The target is an Imm50 family immunity protein from Rossellomorea marisflavi.

Target sequence: MVNTNRLMNPQAITGIFGRMPLFKGSQLLTLQMKRDGPSLYIQIGTKETVEKKPLRWDEWDIVYIEISFWGGKDLKIQSFGTFNAIEQFKIEDGEESAFINIQCSNGMAISCLLDWARVERITPGLIGGL

Starting minibinder sequence: DLIFTLRSKKLGVAIEIETDDQDFLESLASSVRKLAKKDNIPAKVFVKGGKNEIYVFRSPGFDEKLDKVLQFVLSRL

The two are predicted to dock like this:
Amino acid sequence: MVNTNRLMNPQAITGIFGRMPLFKGSQLLTLQMKRDGPSLYIQIGTKETVEKKPLRWDEWDIVYIEISFWGGKDLKIQSFGTFNAIEQFKIEDGEESAFINIQCSNGMAISCLLDWARVERITPGLIGGL
Amino acid sequence: DLIFTLRSKKLGVAIEIETDDQDFLESLASSVRKLAKKDNIPAKVFVKGGKNEIYVFRSPGFDEKLDKVLQFVLSRL
């Protein structure tokens, strides 16, 4: 479950989907780290039903959600693969920091301590399209 | 400044490292190629100014082979 206490701009997601998705069955496509920016950045492709279509969206069969995580430490990544289907996506609030954990059905797992998360971008996409 | 990216691809996984430190990029590329050769890991390192792309291809034992390369790269960051 994604706790929104440390998630900035959660309304970008809930405004489109009507609620915070669990992300089960969504695909983890990209993971990125920067020294001079967010400690961790992810891109998720989801097929969750869109309840409130943004006006500029035309046609899509997947929605890409990009989230950044700031103040991260103790990053652990294992078994990142070619198809990382999310089984569980958790952001849990802790005493002095939050804890992110993503578990995928292919055995992929990522965990990290962090200060803040932010919804950066949500874009429509077409699988196989350019 | 340093950017590390993992991308899932149909035929494998791309590990991308971008930084201004050209000596680091060259040393890393050389080390990854040696690791891949030593452990028979089907991988290629593509070098573009300021960026390495390490592509690990799907093969038998892929999860173990990819993890070896990934942990090696992470240990150098």
């Amino acid at each position: 479950m994604v706790n929104t206490n440390r998630l900035m701009n959660p309304q970008a997601i809930t405004g489109i989907f009507g609620r915070m998705p669990l992300f089960k069955g969504s695909q983890l496509l990209t993971l990125q780290m920067k020294r001079d920016g967010p400690s961790l950045y992810i891109q998720i492709g989801t097929k969750e039903t869109v309840e409130k279509k943004p006006l500029r969206w035309d046609e899509w069969d997947i929605v890409y959600i990009e989230i950044s995580f700031w103040g991260g430490k103790d990053l652990k990544i294992q078994s990142f693969g070619t198809f990382n289907a999310i089984e569980q996506f958790k952001i849990e609030d802790g005493e002095e920091s939050a804890f992110i954990n993503i578990q995928c059905s292919n055995g992929m797992a990522i965990s990290c301590l962090l200060d803040w998360a932010r919804v950066e971008r949500i874009t429509p996409g077409l699988i196989g399209g350019l | 400044d340093l950017i590390f990216t993992l991308r899932s691809k149909k035929l494998g996984v791309a590990i991308e490292i971008e930084t201004d430190d050209q000596d680091f990029l060259e040393s890393l590329a050389s080390s990854v190629r040696k690791l891949a050769k030593k452990d028979n890991i089907p991988a290629k390192v593509f070098v573009k100014g300021g960026k390495n792309e390490i592509y690990v291809f799907r093969s038998p034992g892929f999860d173990e082979k990819l993890d070896k390369v990934l942990q090696f790269v992470l240990s150098r960051l």

The structures and binding outcomes described here are computed predictions, not measurements.

## Design 1: position 9

The first change is lysine 9 to glutamate, in the binder's first strand, where the lysine only grazes target Thr82. This leaves a stronger predicted binder, which becomes the parent sequence. Glu9 is just as distant from Thr82, so the contacts do not explain the gain.

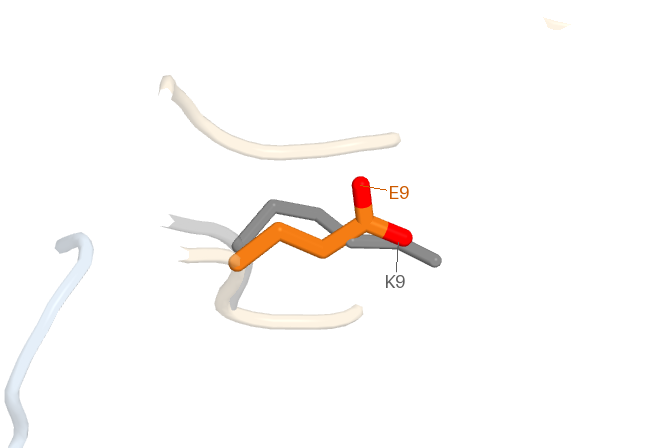
Lysine 9 (gray) to glutamate (orange), with no target residue (blue in the close-ups) near enough to draw. Each close-up shows one of several predicted models, with close polar atoms joined by dashes; the discussion ignores those that don't recur across predictions.

## Design 2: position 5

Binder Thr5, in the same strand, packs against target Gln32 and hydrogen-bonds to it. When introduced into the parent sequence, threonine 5 to aspartate greatly impairs predicted binding and is dropped. No reliable bound arrangement emerges. Threonine branches at its beta carbon and favors strands, whereas aspartate suits them poorly and may unsettle this one.

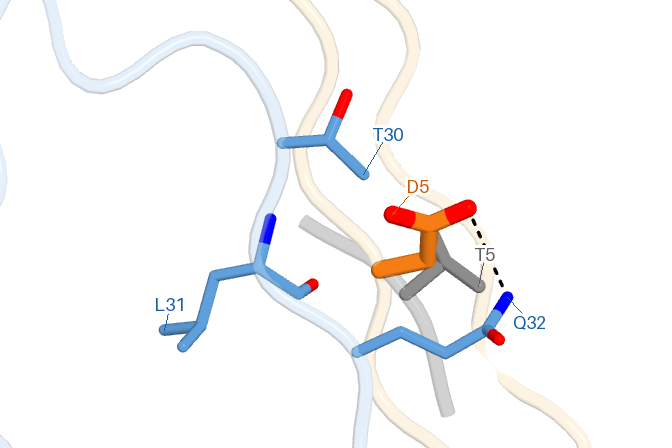
Threonine 5 to aspartate, beside target Thr30, Leu31 and Gln32.

## Design 3: position 9

Binder Glu9 lies at the fringe of target Thr82. If the binder is changed from glutamate 9 to arginine, it is expected to bind about as strongly, so glutamate stays. Arg9 remains peripheral, while binder Asp1 picks up contact with target Asp36. Since opposite charges fare alike, charge alone is unlikely to explain the earlier gain over lysine.

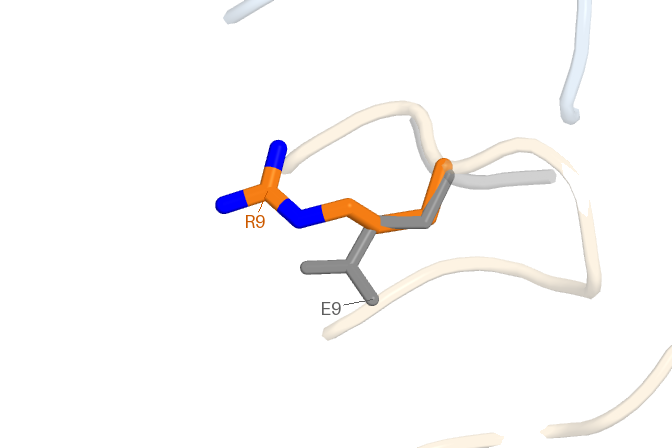
Glutamate 9 to arginine, with no target residue in drawing range.

## Design 4: position 5

Threonine 5 to glutamine replaces the binder's short partner for target Gln32 with a longer one. The change leaves a much weaker predicted binder and is not kept. Gln5 still packs against and hydrogen-bonds to Gln32, and also reaches target Thr30, but binder Leu77 loses a backbone hydrogen bond to target Arg35. Retaining the Gln32 bond appears insufficient without threonine's compact, branched shape.

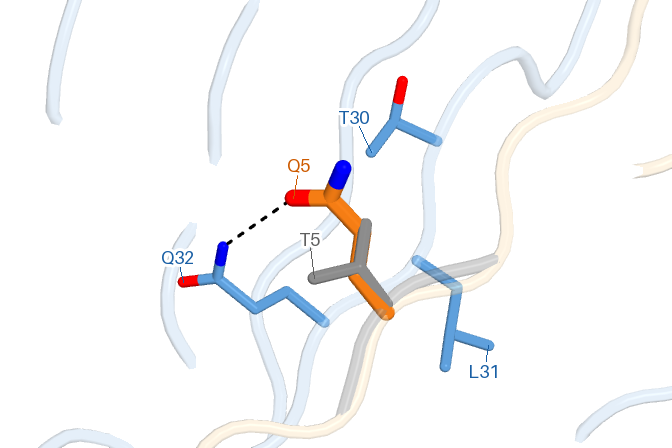
Threonine 5 to glutamine, near target Thr30, Leu31 and Gln32.

## Design 5: position 3

Binder Ile3, also in the first strand, rests against target Gln32 and Lys34. Introducing isoleucine 3 to glutamate impairs predicted binding, and isoleucine stays. Glu3 keeps both contacts and adds a hydrogen bond to Gln32, while binder Arg58 gains one to target Thr82. These bonds probably cannot replace a branched, nonpolar side chain that supports the strand and covers its neighbors' hydrocarbon stems.

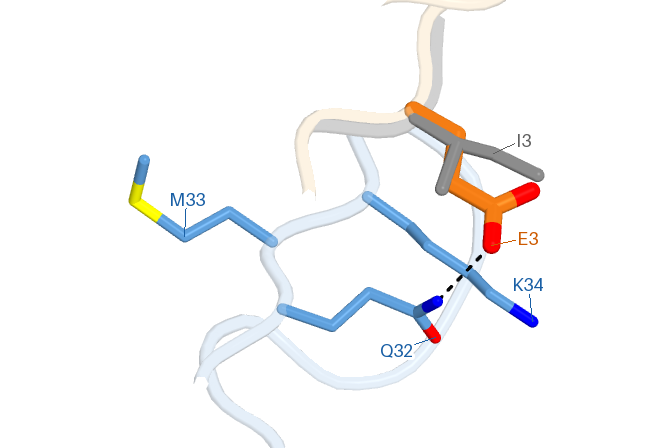
Isoleucine 3 to glutamate, opposite target Gln32, Met33 and Lys34.

## Design 6: position 8

Binder Ser8 shares a backbone hydrogen bond with target Leu29 and packs against target Phe80 and Thr82. With serine 8 changed to alanine, the binder is predicted to bind more strongly, and this design becomes the parent sequence. Ala8 preserves those interactions and also packs against Leu29. A methyl group likely suits these largely nonpolar surroundings better than a hydroxyl, which is costly to remove from water.

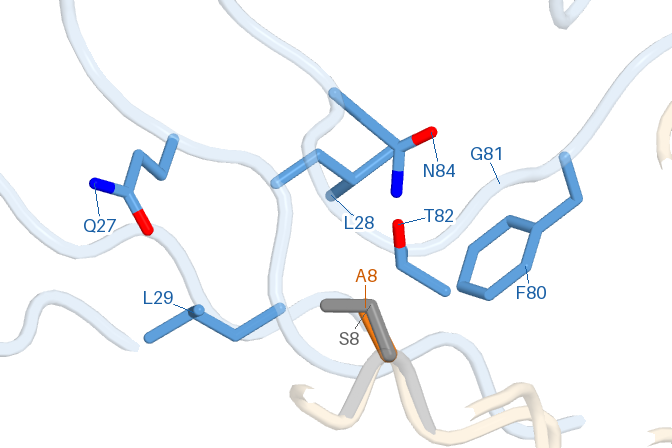
Serine 8 to alanine, among target residues including Leu29, Phe80 and Thr82.

## Design 7: position 66

Leucine 66 to methionine alters the binder's second helix, where the leucine only brushes target Phe80 and Gly81. It leaves a much stronger predicted binder and is carried forward. Met66 itself merely skims Phe80, but neighboring binder Asp67 now packs against target Ser79. The flexible methionine may let the helix settle better against this target loop, although its direct contacts do not account for so large a gain.

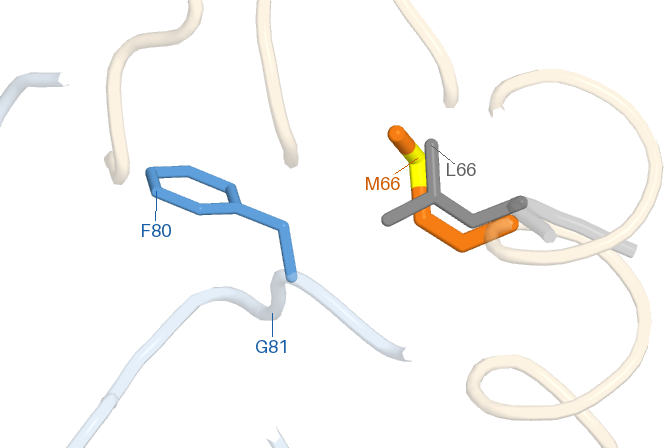
Leucine 66 to methionine, near target Phe80 and Gly81.

## Design 8: position 1

Binder Asp1 sits close to the like charge of target Asp36. When introduced, aspartate 1 to glutamine has essentially no effect on predicted binding, and the parent sequence stands. Gln1 replaces the charge pairing with a hydrogen bond to Asp36. At a chain end that is probably mobile and surrounded by water, neither interaction may matter much.

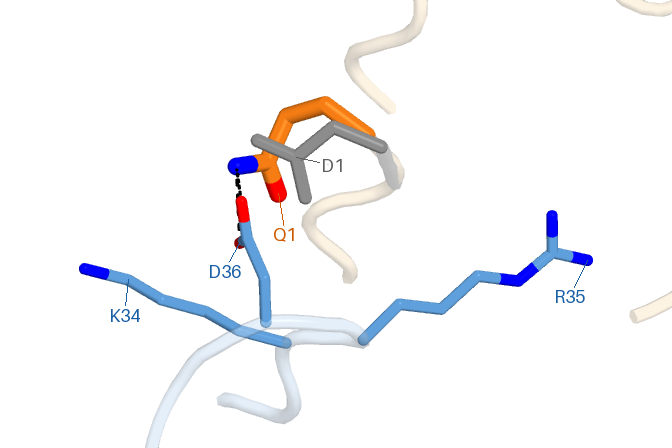
Aspartate 1 to glutamine, beside target Lys34, Arg35 and Asp36.

## Design 9: position 5

Binder Thr5 still packs against and hydrogen-bonds to target Gln32. If the binder is changed from threonine 5 to asparagine, it is expected to bind less strongly, so threonine remains. Asn5 loses that bond and makes only glancing contact with target Thr30, Leu31 and Gln32. Like aspartate and glutamine, it lacks beta branching, which suggests that shape matters here beyond polarity.

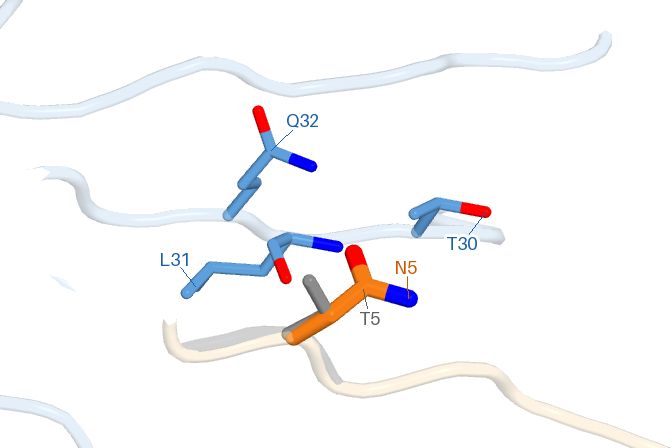
Threonine 5 to asparagine, facing target Thr30, Leu31 and Gln32.

## Design 10: position 66

Methionine 66 to valine shortens a binder side chain that lightly touches target Phe80. The result is a weaker predicted binder, and methionine is retained. Val66 touches Phe80 just as lightly, so the contacts offer no explanation. Methionine's long, unbranched chain may fit beside the helix better than either valine or leucine.

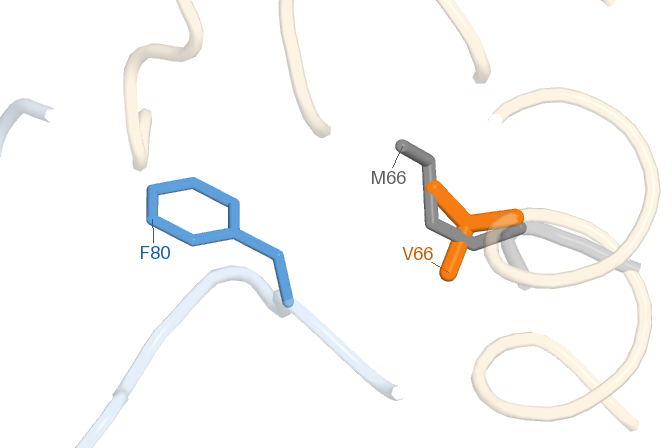
Methionine 66 to valine, near target Phe80.

## Design 11: position 3

Binder Ile3 packs against target Gln32 and Lys34. Introducing isoleucine 3 to valine makes little difference to predicted binding, and the change is not adopted. Val3 keeps both contacts, and binder Asp1 gains contact with target Asp36. Unlike glutamate, valine preserves the nonpolar, beta-branched character that this site seems to prefer.

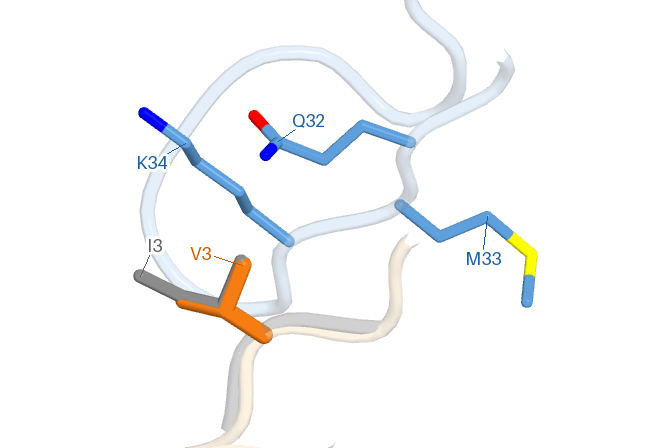
Isoleucine 3 to valine, opposite target Gln32, Met33 and Lys34.

## Design 12: position 4

Binder Phe4 pairs with target Met33 through a backbone hydrogen bond and also packs against it. With phenylalanine 4 changed to asparagine, the binder is predicted to bind far less strongly, so phenylalanine stays. The design cannot be placed on the target with confidence. A small polar amide probably gives up both the hydrophobic packing and the ring's support for the strand.

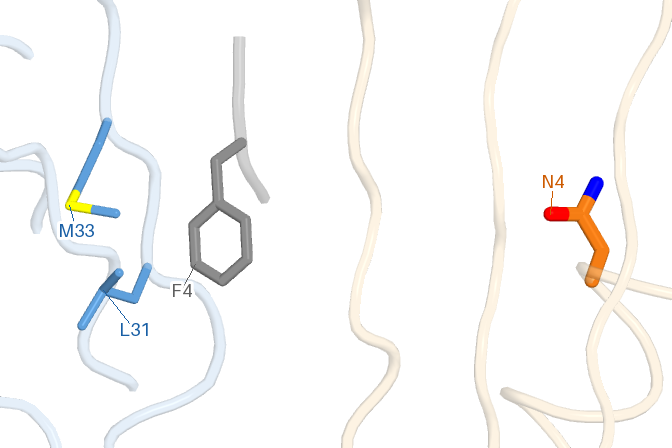
Phenylalanine 4 to asparagine, overlaid on the parent's bound arrangement beside target Leu31 and Met33.

## Design 13: position 67

Aspartate 67 to glutamate lengthens a residue in the binder's second helix that packs against target Ser79 and hydrogen-bonds to its backbone. It leaves an about equally good predicted binder, and aspartate is kept. Glu67 maintains the hydrogen bond while its packing shifts to target Gln78. Either carboxylate appears able to reach the loop backbone.

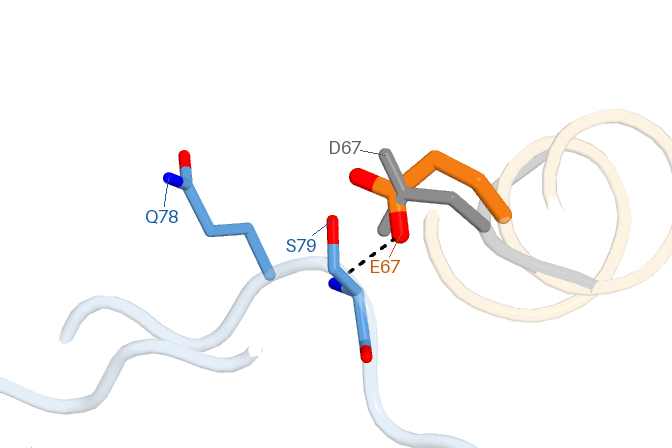
Aspartate 67 to glutamate, beside target Gln78 and Ser79.

## Design 14: position 6

Binder Leu6 forms a backbone hydrogen bond with target Leu31 and packs against both it and target Phe80. When introduced, leucine 6 to tryptophan severely impairs predicted binding and is discarded.

Trp6 keeps these interactions and also reaches target Leu28, Thr30, Asn84 and Met108, while binder Phe62 gains contact with target Gly81. However, binder Ala8 loses its packing against target Phe80 and Thr82, and binder Val13 separates from Gly81. The bulky ring probably wedges its neighbors away from the target loop.

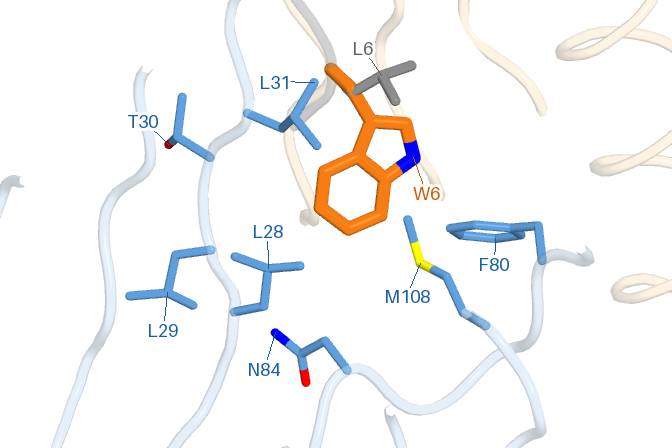
Leucine 6 to tryptophan, among target residues including Leu28, Leu31, Phe80, Asn84 and Met108.

## Design 15: position 1

Binder Asp1 remains near the negative charge of target Asp36. If the binder is changed from aspartate 1 to serine, it is expected to bind about as strongly, and the parent sequence is retained. Ser1 scarcely reaches Asp36. As with glutamine, removing the charge brings no clear benefit, suggesting that any repulsion is weak.

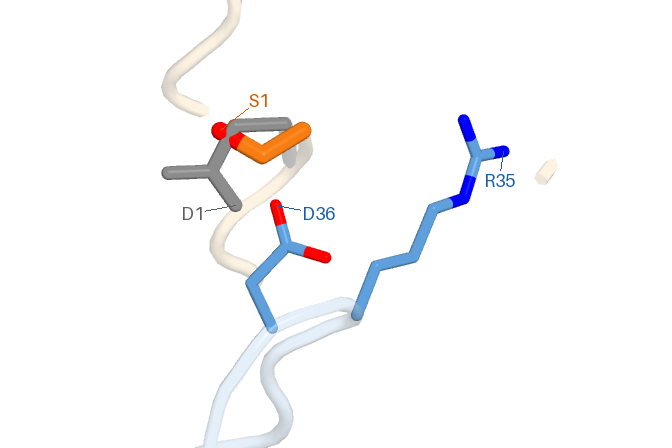
Aspartate 1 to serine, near target Arg35 and Asp36.

## Design 16: position 7

Arginine 7 to lysine alters a first-strand binder residue in marginal contact with target Leu29, Thr30 and Phe80. Predicted binding is about the same, so arginine stays. Lys7 skirts the same residues, and one long, positive side chain likely serves as well as the other.

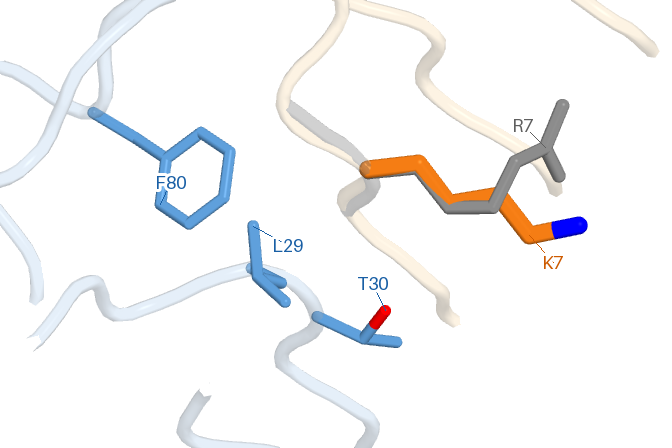
Arginine 7 to lysine, near target Leu29, Thr30 and Phe80.

## Design 17: position 53

Binder Glu53, in the fourth strand, has no persistent contact with the target. Introducing glutamate 53 to phenylalanine has no appreciable effect on predicted binding and is not carried forward. Phe53 also stays clear of the target, which probably explains why so large a chemical difference matters so little.

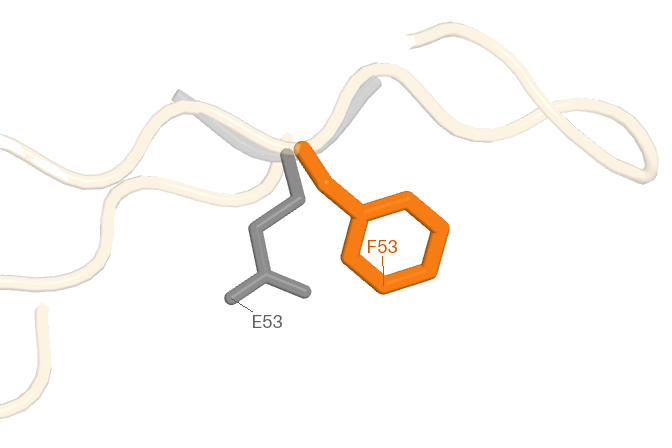
Glutamate 53 to phenylalanine, with no target residue close enough to show.

## What the predictions favor

The best sequence is design 7, which combines lysine 9 to glutamate, serine 8 to alanine and leucine 66 to methionine. It has a confidently modelled interface and is predicted to bind far more strongly than the starting binder.

Final sequence: DLIFTLRAEKLGVAIEIETDDQDFLESLASSVRKLAKKDNIPAKVFVKGGKNEIYVFRSPGFDEKMDKVLQFVLSRL

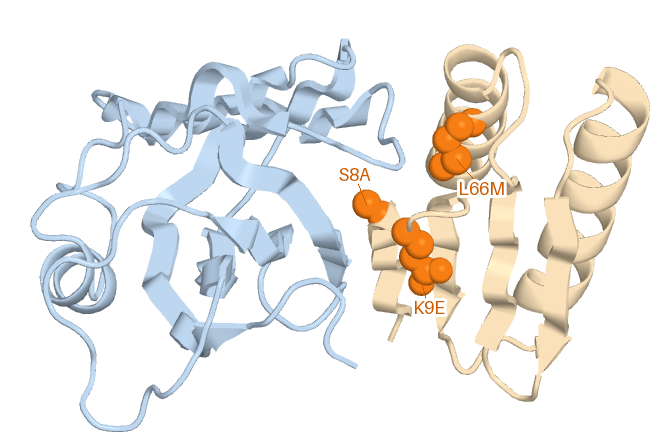
The final complex, with the target pale blue, the binder pale orange and the changed side chains as orange spheres.

The predictions favor a binder whose first strand pairs with the target's backbone, joining binder positions 2, 4, 6 and 8 to target Arg35, Met33, Leu31 and Leu29. The preferred side chains along it are a hydrophobic ring at 4, a medium-sized leucine at 6 and a small, nonpolar alanine at 8. Beta branching appears useful around target Gln32, with isoleucine or valine at binder position 3 and threonine at 5.

A second patch engages target Ile77 through Thr82. Binder Val13, Arg58 and Phe62 pack here and Gln71 bonds to the backbone, although none of these is varied. Methionine is favored at binder position 66, and either acidic residue serves at 67. Glutamate or arginine is preferred to lysine at 9, for unclear reasons, while positions 1, 7 and 53 tolerate the changes tried.

The predictions argue against glutamate at 3, asparagine at 4, unbranched polar replacements at 5, tryptophan at 6 and valine at 66. Added contacts or hydrogen bonds do not appear to compensate for a side chain that suits the strand poorly or displaces its neighbors.